Side-chain preferences of a minibinder against a dioxygenase ferredoxin subunit

The surface that the binder covers on its target, the ferredoxin subunit of a naphthalene 1,2-dioxygenase system from Planctomycetota, is made mostly of strands and loops. The strands present valine and methionine side chains beside a glutamate, while the loops supply glycines, prolines, a histidine, a glutamine and a tryptophan. The 90-residue minibinder lies against this surface with its second and third helices. All structures and binding effects described here come from computation rather than measurement.

Target sequence: MTDWIRIAAVSDCPPGEAREFVAAGRMVALYHVDDEFYAIDGVCPHQGGPLGKGTLAGCTVTCPWHGWQYDVRTGKHCSLESLVQPTFAVKVENDEIFVDVTQERRSDVV

Starting binder sequence: GELDEVIEAVLEATEGMPPDDREYFRKIMEYFLERIDSFESEEEAMQIYRDVLRKRVRSGGLSEEYYREFVRLFRRFIRKAFRKRRRRNQ

Structure prediction before any mutation:
């Protein structure tokens, strides 16, 4: 099952930047890192802070509320290895960015 | 300003609740108001809010007994916020 939703143009999220979007009842955090786009659940698992408003340094986002840090490619918390934020499928077509929030992924899935 | 009126009207119902919970609720309402045009419906906003609130309960920041009350209060808030959005867009 897939449900691709257009969330932004590529130019809306410059390299090294983060954005937040609402798509199909989910808060989506979008990151532009190393010429790739990654999307994760934008609601921080700590206390609900906005990960899409976080500071992005390399592949690491820092939540602006309490400073928890996540690898945006995998959703993994940088210190609590068992804490994994859901990630979403992303594709780019004709300079438009699409996300599918029905395809959640975890870095620990083989 | 005028955004304060929606928040203040709902915050009156939190009188007597712990100050930290009232401040958290204010922060969340401000966050949602800032983004009110991003939601397709009140139900979409409620879905995201319930996810946010469950995370606070799970982390120990809010007791389960207050969960239902804050969901109820947020529903009042989002209804008022959407009415204001509709008037602004006419």
């Amino acid at each position: 099952m897939t449900d691709w939703i257009r969330i932004a143009a590529v130019s809306d999220c410059p390299p090294g930047e983060a954005r937040e979007f609402v798509a199909a009842g989910r808060m989506v955090a979008l990151y532009h890192v190393d010429d790739e786009f990654y999307a994760i659940d934008g609601v921080c698992p700590h206390q609900g802070g906005p990960l899409g408003k976080g500071t992005l340094a390399g592949c690491t986002v820092t939540c602006p509320w309490h400073g928890w840090q996540y690898d945006v490619r995998t959703g993994k918390h940088c210190s609590l290895e068992s804490l994994v934020q859901p990630t979403f499928a992303v594709k780019v077509e004709n300079d438009e960015i699409f996300v599918d929030v029905t395809q959640e992924r975890r870095s620990d899935v083989v | 300003g005028e955004l304060d009126e929606v928040i203040e009207a709902v915050l009156e119902a939190t009188e007597g609740m712990p100050p930290d919970d009232r401040e958290y609720f204010r922060k969340i309402m401000e966050y949602f108001l800032e983004r009110i045009d991003s939601f397709e419906s009140e139900e979409e906003a409620m879905q995201i809010y319930r996810d946010v609130l469950r995370k606070r309960v799970r982390s120990g920041g809010l007791s389960e007994e207050y969960y239902r009350e804050f969901v109820r209060l947020f529903r009042r808030f989002i209804r008022k916020a959407f009415r204001k959005r509709r008037r602004r867009n006419q």

Each round makes one mutation in the working design, meaning the best variant so far, and is judged against it.

In the first round, Arg35Asn is a large loss for predicted binding. Arg35, on the binder's second helix, lies against target Glu20 and forms a salt bridge with it, although it also sits near the like charge of target Lys53. The asparagine variant cannot be placed reliably on the target, so its contacts offer no explanation. A short polar side chain may cover this site poorly. Arg35 stays.

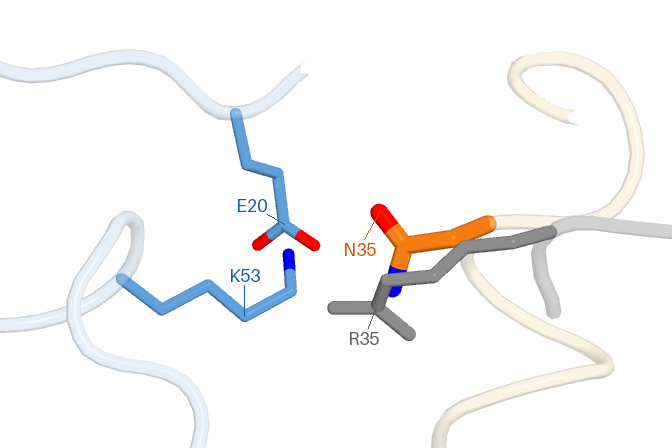
Arg35Asn near target Glu20 and Lys53, with the old side chain in gray, the new one in orange and target residues in blue. Each close-up shows one of several predicted models, with close polar atoms joined by dashes; the text goes by what most predictions agree on, which may be fewer bonds.

Predicted affinity increases following Gly60Met. The glycine, on the third helix, has no lasting contact with the target, whereas methionine rests against target Gln47. Elsewhere, binder Glu34 gains a salt bridge to target Lys53. The benefit could come from these contacts or from replacing a flexible glycine within a helix. Met60 enters the working design.

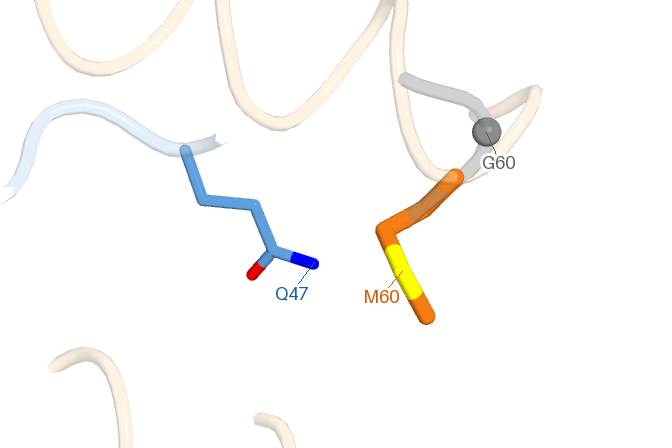
Gly60Met beside target Gln47.

Binder variant Gln47Arg behaves as a compromised binder in the model. The binder's glutamine, on the third helix, fits against target Gly25 and hydrogen bonds to its backbone. Arginine only grazes target Ala24 and Gly25, which suggests that a long, charged side chain settles poorly against this small loop. The glutamine is retained.

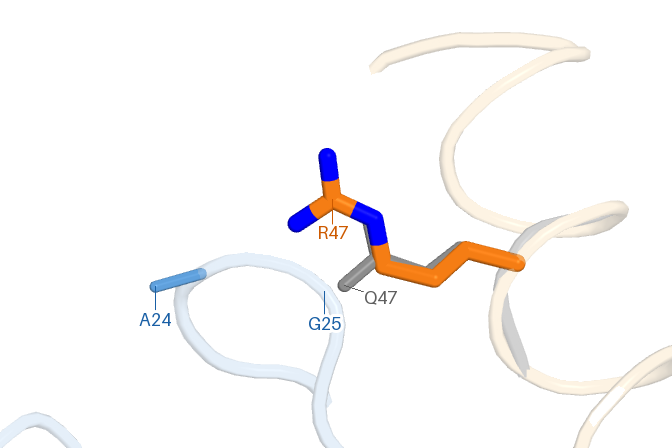
Binder mutation Gln47Arg with target Ala24 and Gly25.

Arg35Leu is a large gain for predicted binding. Leucine gives up the salt bridge to target Glu20 and instead nestles against that residue and target Met27. Nonpolar coverage therefore appears to be worth more here than charge pairing. This would also fit the asparagine result, since asparagine has neither the hydrocarbon bulk of leucine nor the long aliphatic stem of arginine. Leu35 is carried forward with Met60.

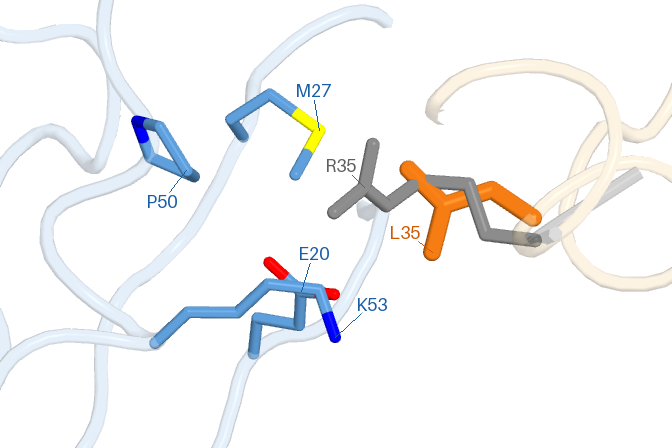
Arg35Leu among target Glu20, Met27, Pro50 and Lys53.

Following Arg56Leu, computed affinity decreases. Arg56, on the binder's third helix, hydrogen bonds to target Gln47, which leucine can touch but cannot bond with. The second helix also changes its contacts: binder Tyr24 and Tyr31 gain packing, but Glu34 loses its salt bridge and Leu35 parts from target Glu20 and Met27. Either the missing hydrogen bond or these more distant losses could be responsible. Arg56 is kept.

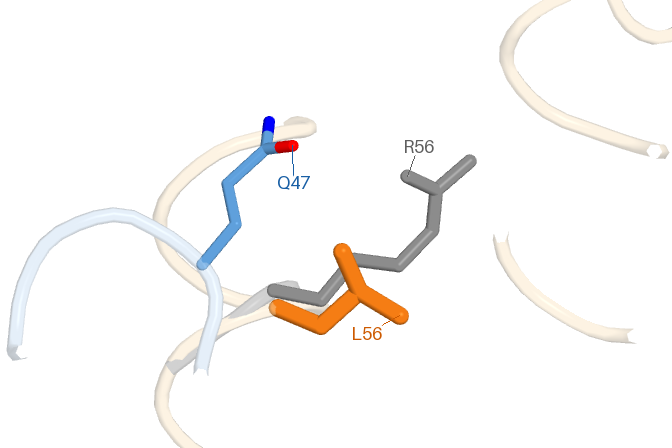
Arg56Leu next to target Gln47.

Variant Glu34His is modelled as a weaker binder than the working design. Glu34, on the second helix, pairs its negative charge with target Lys53, while the largely neutral histidine makes only glancing contact with target Glu20 and Lys53. Loss of the salt bridge is the likely cost, and the glutamate remains.

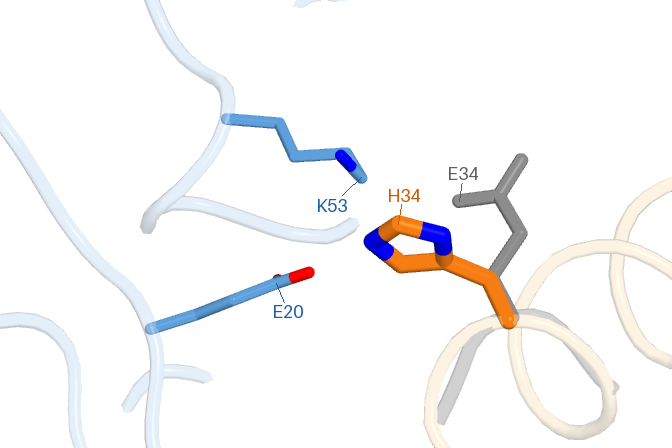
Glu34His with target Glu20 and Lys53.

Ile28Phe is a loss for predicted binding. Ile28, on the second helix, leans on target Trp65, and phenylalanine keeps that contact while also reaching target Gly48. However, binder Tyr24 trades its hydrogen bond to the backbone of target Gln47 for other contacts with target Gln47 and His66, and binder Ile48 loses touch with target Met27. The larger ring seems to disturb the surrounding fit, and it is not adopted.

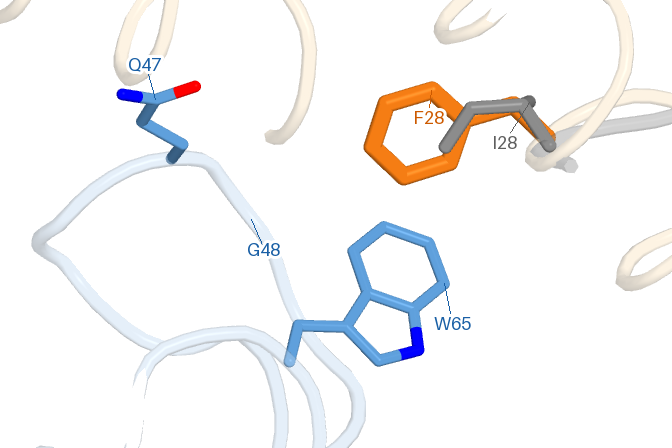
Ile28Phe near target Gln47, Gly48 and Trp65.

Modelled affinity for the target increases following Tyr31Trp. The tyrosine, on the second helix, hydrogen bonds to target Glu20 and lies against target Glu20, Pro50 and Lys53. Tryptophan preserves a hydrogen bond to Glu20 while spreading over target Met27, Gly49, Pro50 and Trp65. The indole plausibly suits this site because it combines a donor for the glutamate with a broad face for the nonpolar patch. Trp31 joins Leu35 and Met60 in the working design.

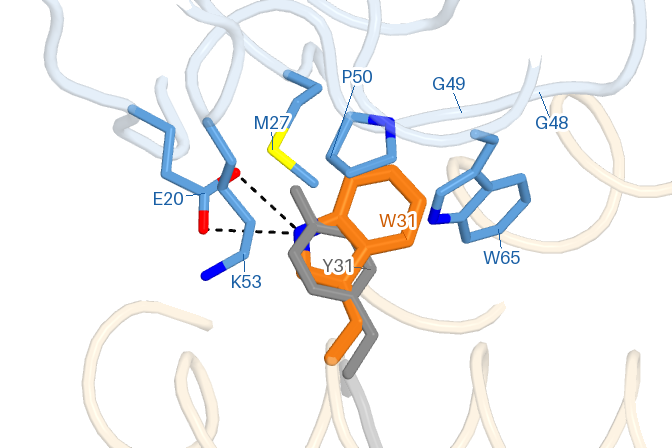
Tyr31Trp among target Glu20, Met27, Gly49, Pro50, Lys53 and Trp65.

Variant Tyr24Asn is predicted to bind about as well as the working design. Tyr24, on the second helix, hydrogen bonds to the backbone of target Gln47 and rests on target Trp65, whereas asparagine merely brushes Trp65. The tyrosine's contacts apparently contribute little net benefit, favorable as they look. With nothing gained, Tyr24 stays.

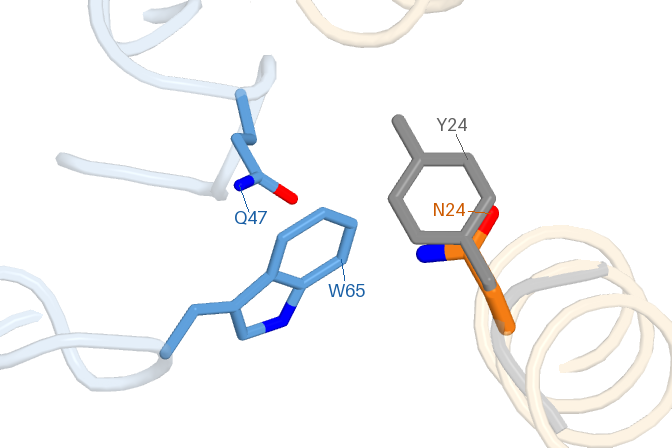
Tyr24Asn beside target Gln47 and Trp65.

Lys27Asp is binding-neutral in the model. The lysine, also on the second helix, lies along target Trp65, which the shorter aspartate scarcely reaches. Since both shortening and charge reversal are tolerated, this position is probably peripheral to the interface. The working design keeps Lys27.

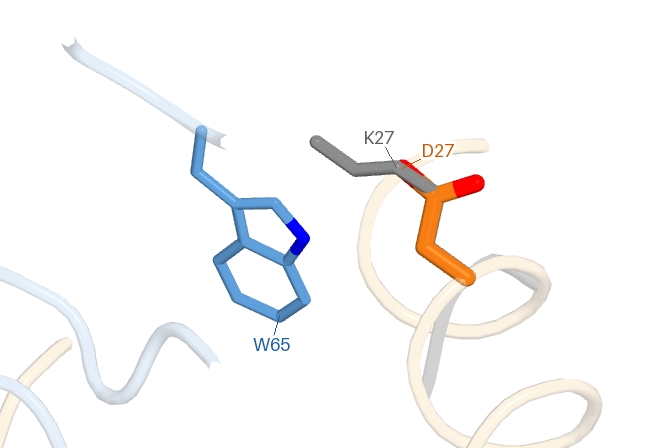
Lys27Asp next to target Trp65.

Expected affinity is maintained following Ser59His. Ser59, on the third helix, touches target Gln47 and hydrogen bonds to it. Histidine moves the hydrogen bond to target His46 and contacts both residues. One polar attachment to this loop seems to substitute for another, and the serine is left in place.

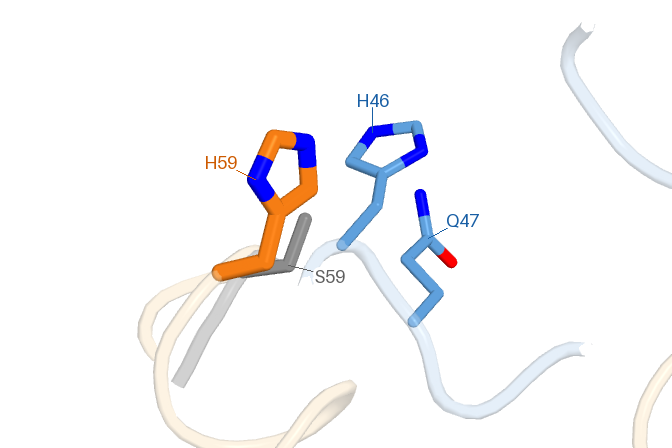
Ser59His with target His46 and Gln47.

Variant Trp31Ile behaves as a severely compromised binder in the prediction. Isoleucine still meets target Pro50 and Trp65, but it loses the hydrogen bond to target Glu20 and the contacts with target Met27 and Gly49. On the third helix, binder Gln47 also separates from target Gly25, and binder Lys55 from target Gly48. Hydrophobicity alone appears insufficient at a position where tyrosine and tryptophan both offer a ring and a hydrogen-bond donor. Trp31 is retained.

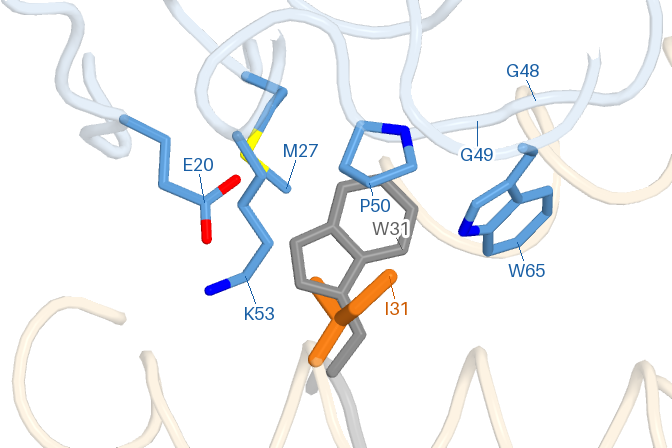
Trp31Ile among target Glu20, Met27, Gly49, Pro50 and Trp65.

Met60Ala is neutral for predicted binding. Alanine gives up the contact with target Gln47 and makes no stable one of its own, while binder Ser59 gains a hydrogen bond to the backbone of target His46. That alanine does as well as methionine suggests that the earlier gain owes more to replacing glycine with a helix-favoring residue than to methionine's packing. Met60 remains.

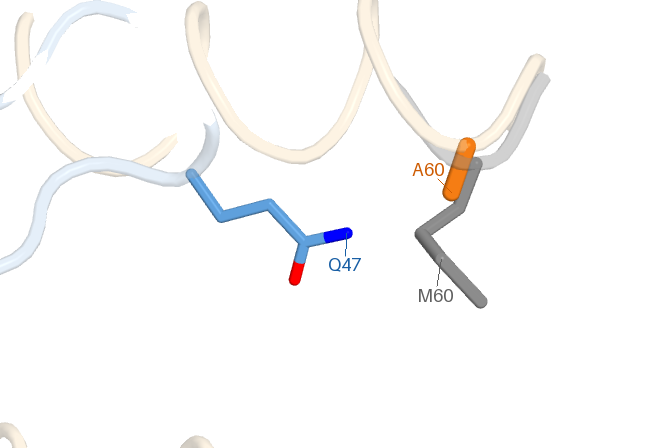
Met60Ala beside target Gln47.

Following Ser59Thr, computed affinity is essentially unchanged. The serine's hydrogen bond to target Gln47 gives way to one between threonine and the backbone of target His46. Threonine touches both residues, and binder Lys55 picks up contact with target Val43. As with histidine, the exchange of polar partners appears even, so Ser59 is kept.

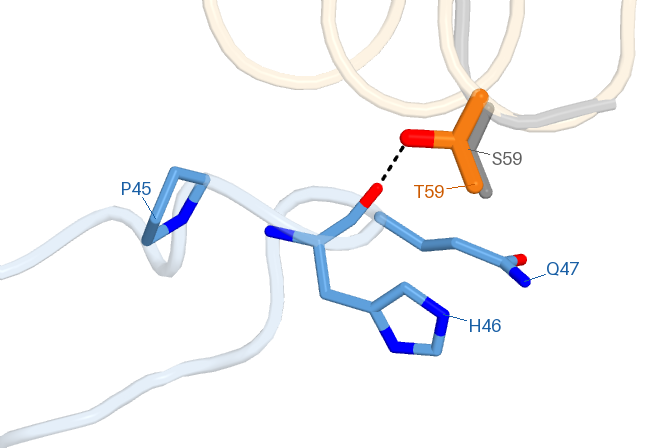
Ser59Thr near target Pro45, His46 and Gln47.

Variant Leu35Ile is modelled as a binder equivalent to the working design. Isoleucine holds the contact with target Met27 but not that with target Glu20, against which binder Trp31 now rests. The result supports the inference that this position needs an aliphatic group against Met27, with some freedom in its branching. Leucine stays.

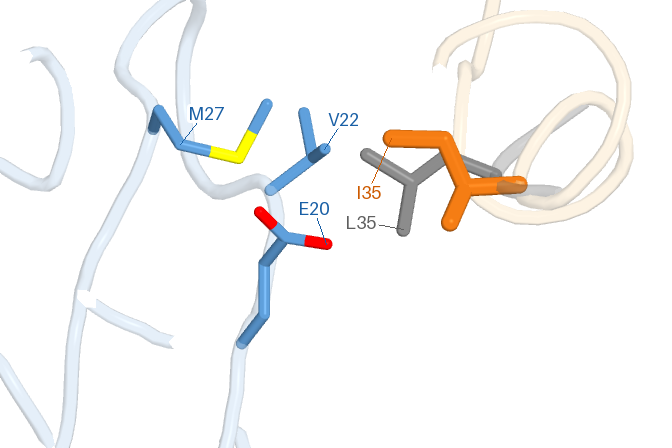
Leu35Ile with target Glu20, Val22 and Met27.

Glu44Thr is predicted to be binding-neutral. Glu44, on the binder's third helix, covers target Val22 and Gly25 and hydrogen bonds to the backbone of the latter, while threonine only skims them. Binder Gln47 also loses its packing against Gly25, and binder Lys55 gains contact with target Val43. The glutamate's contacts are presumably either minor or compensated, and the mutation is not taken up.

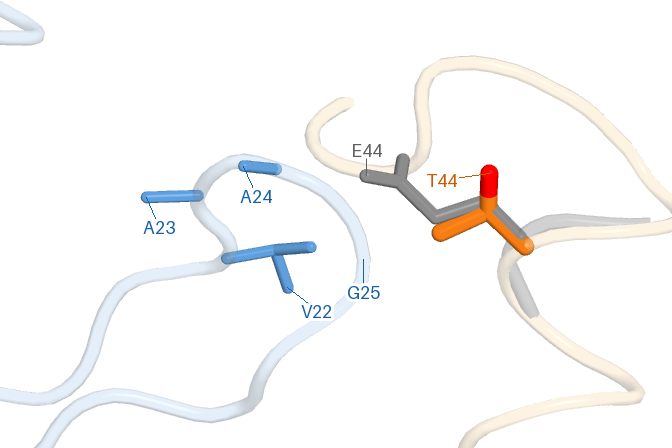
Glu44Thr alongside target Val22, Ala23, Ala24 and Gly25.

Predicted affinity holds steady following Val52Ile. Both side chains reach from the third helix to target Val43 and Gly48, and with isoleucine binder Lys55 also meets Val43. The site seems to have room for the extra carbon without rewarding it. Val52 is retained.

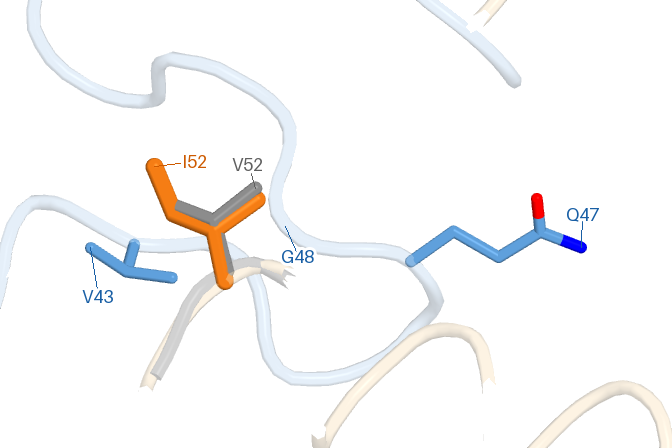
Val52Ile near target Val43, Gln47 and Gly48.

Binder variant Gln47Met is expected to bind on a par with the working design. Methionine stays against target Gly25 but lacks the glutamine's hydrogen bond to its backbone, while binder Glu44 gains one to the backbone of target Ala24. Set beside the arginine result, this suggests that a close fit against Gly25 matters more than that particular bond. The binder keeps its glutamine.

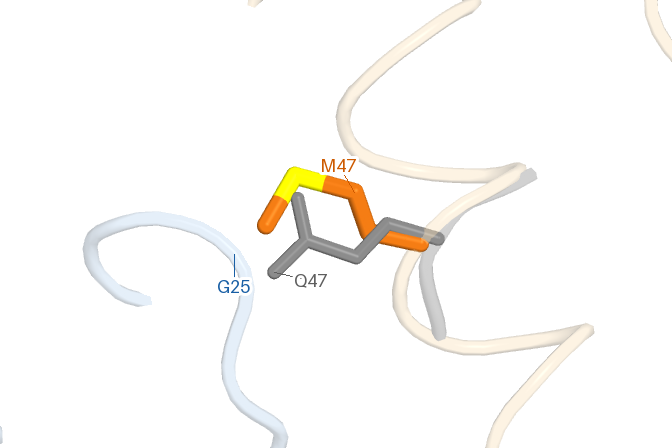
Binder mutation Gln47Met beside target Gly25.

Leu35His is a loss for predicted binding. Histidine keeps leucine's contacts with target Glu20 and Met27, adds a hydrogen bond to Glu20 and reaches target Val22. Binder Trp31 and Lys55 gain contacts too, although binder Ile48 loses its hold on Val22. The added interactions may fail to repay that loss or the cost of burying a polar ring. Leu35 stays.

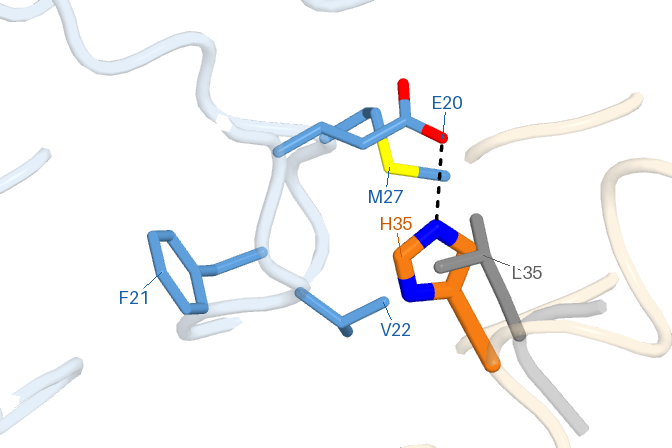
Leu35His among target Glu20, Phe21, Val22 and Met27.

The best design of the series is Tyr31Trp/Arg35Leu/Gly60Met. It is predicted to bind far better than the starting design, and its interface is modelled with confidence.

Final binder sequence: GELDEVIEAVLEATEGMPPDDREYFRKIMEWFLELIDSFESEEEAMQIYRDVLRKRVRSMGLSEEYYREFVRLFRRFIRKAFRKRRRRNQ

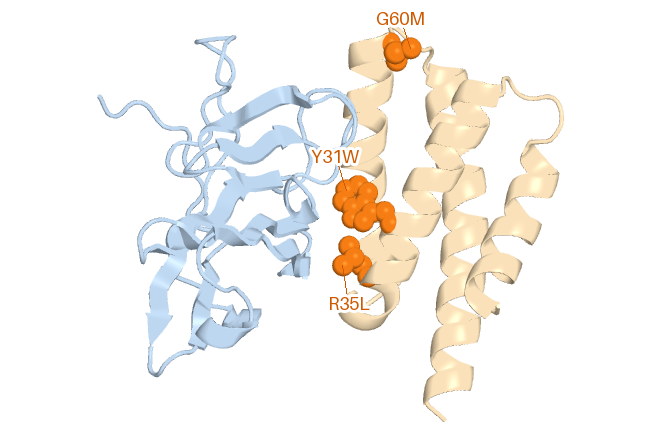
The whole final complex, with the target in pale blue, the binder in pale orange and the side chains of Tyr31Trp/Arg35Leu/Gly60Met as orange spheres.

The predictions favor an interface anchored by binder positions 31 and 35, over the target patch around Glu20, Met27 and Pro50. Position 31 does best with tryptophan, a broad aromatic side chain that can also donate a hydrogen bond, and position 35 with leucine or isoleucine. Around these, the preferred binder has glutamate at 34 facing target Lys53, arginine at 56 bonding to target Gln47, isoleucine at 28 against target Trp65, and glutamine or methionine at 47 against target Gly25. At position 60, a helix-favoring methionine or alanine serves about equally well. Binder positions 24, 27, 44, 52 and 59 tolerate the substitutions tried, with no clear advantage from any.

The predictions disfavor polar or charged side chains at binder position 35, even those that can bond to target Glu20, and a smaller aliphatic residue at 31. They also argue against phenylalanine at 28, arginine at 47, glycine at 60, and giving up the polar pairings of binder Glu34 and Arg56.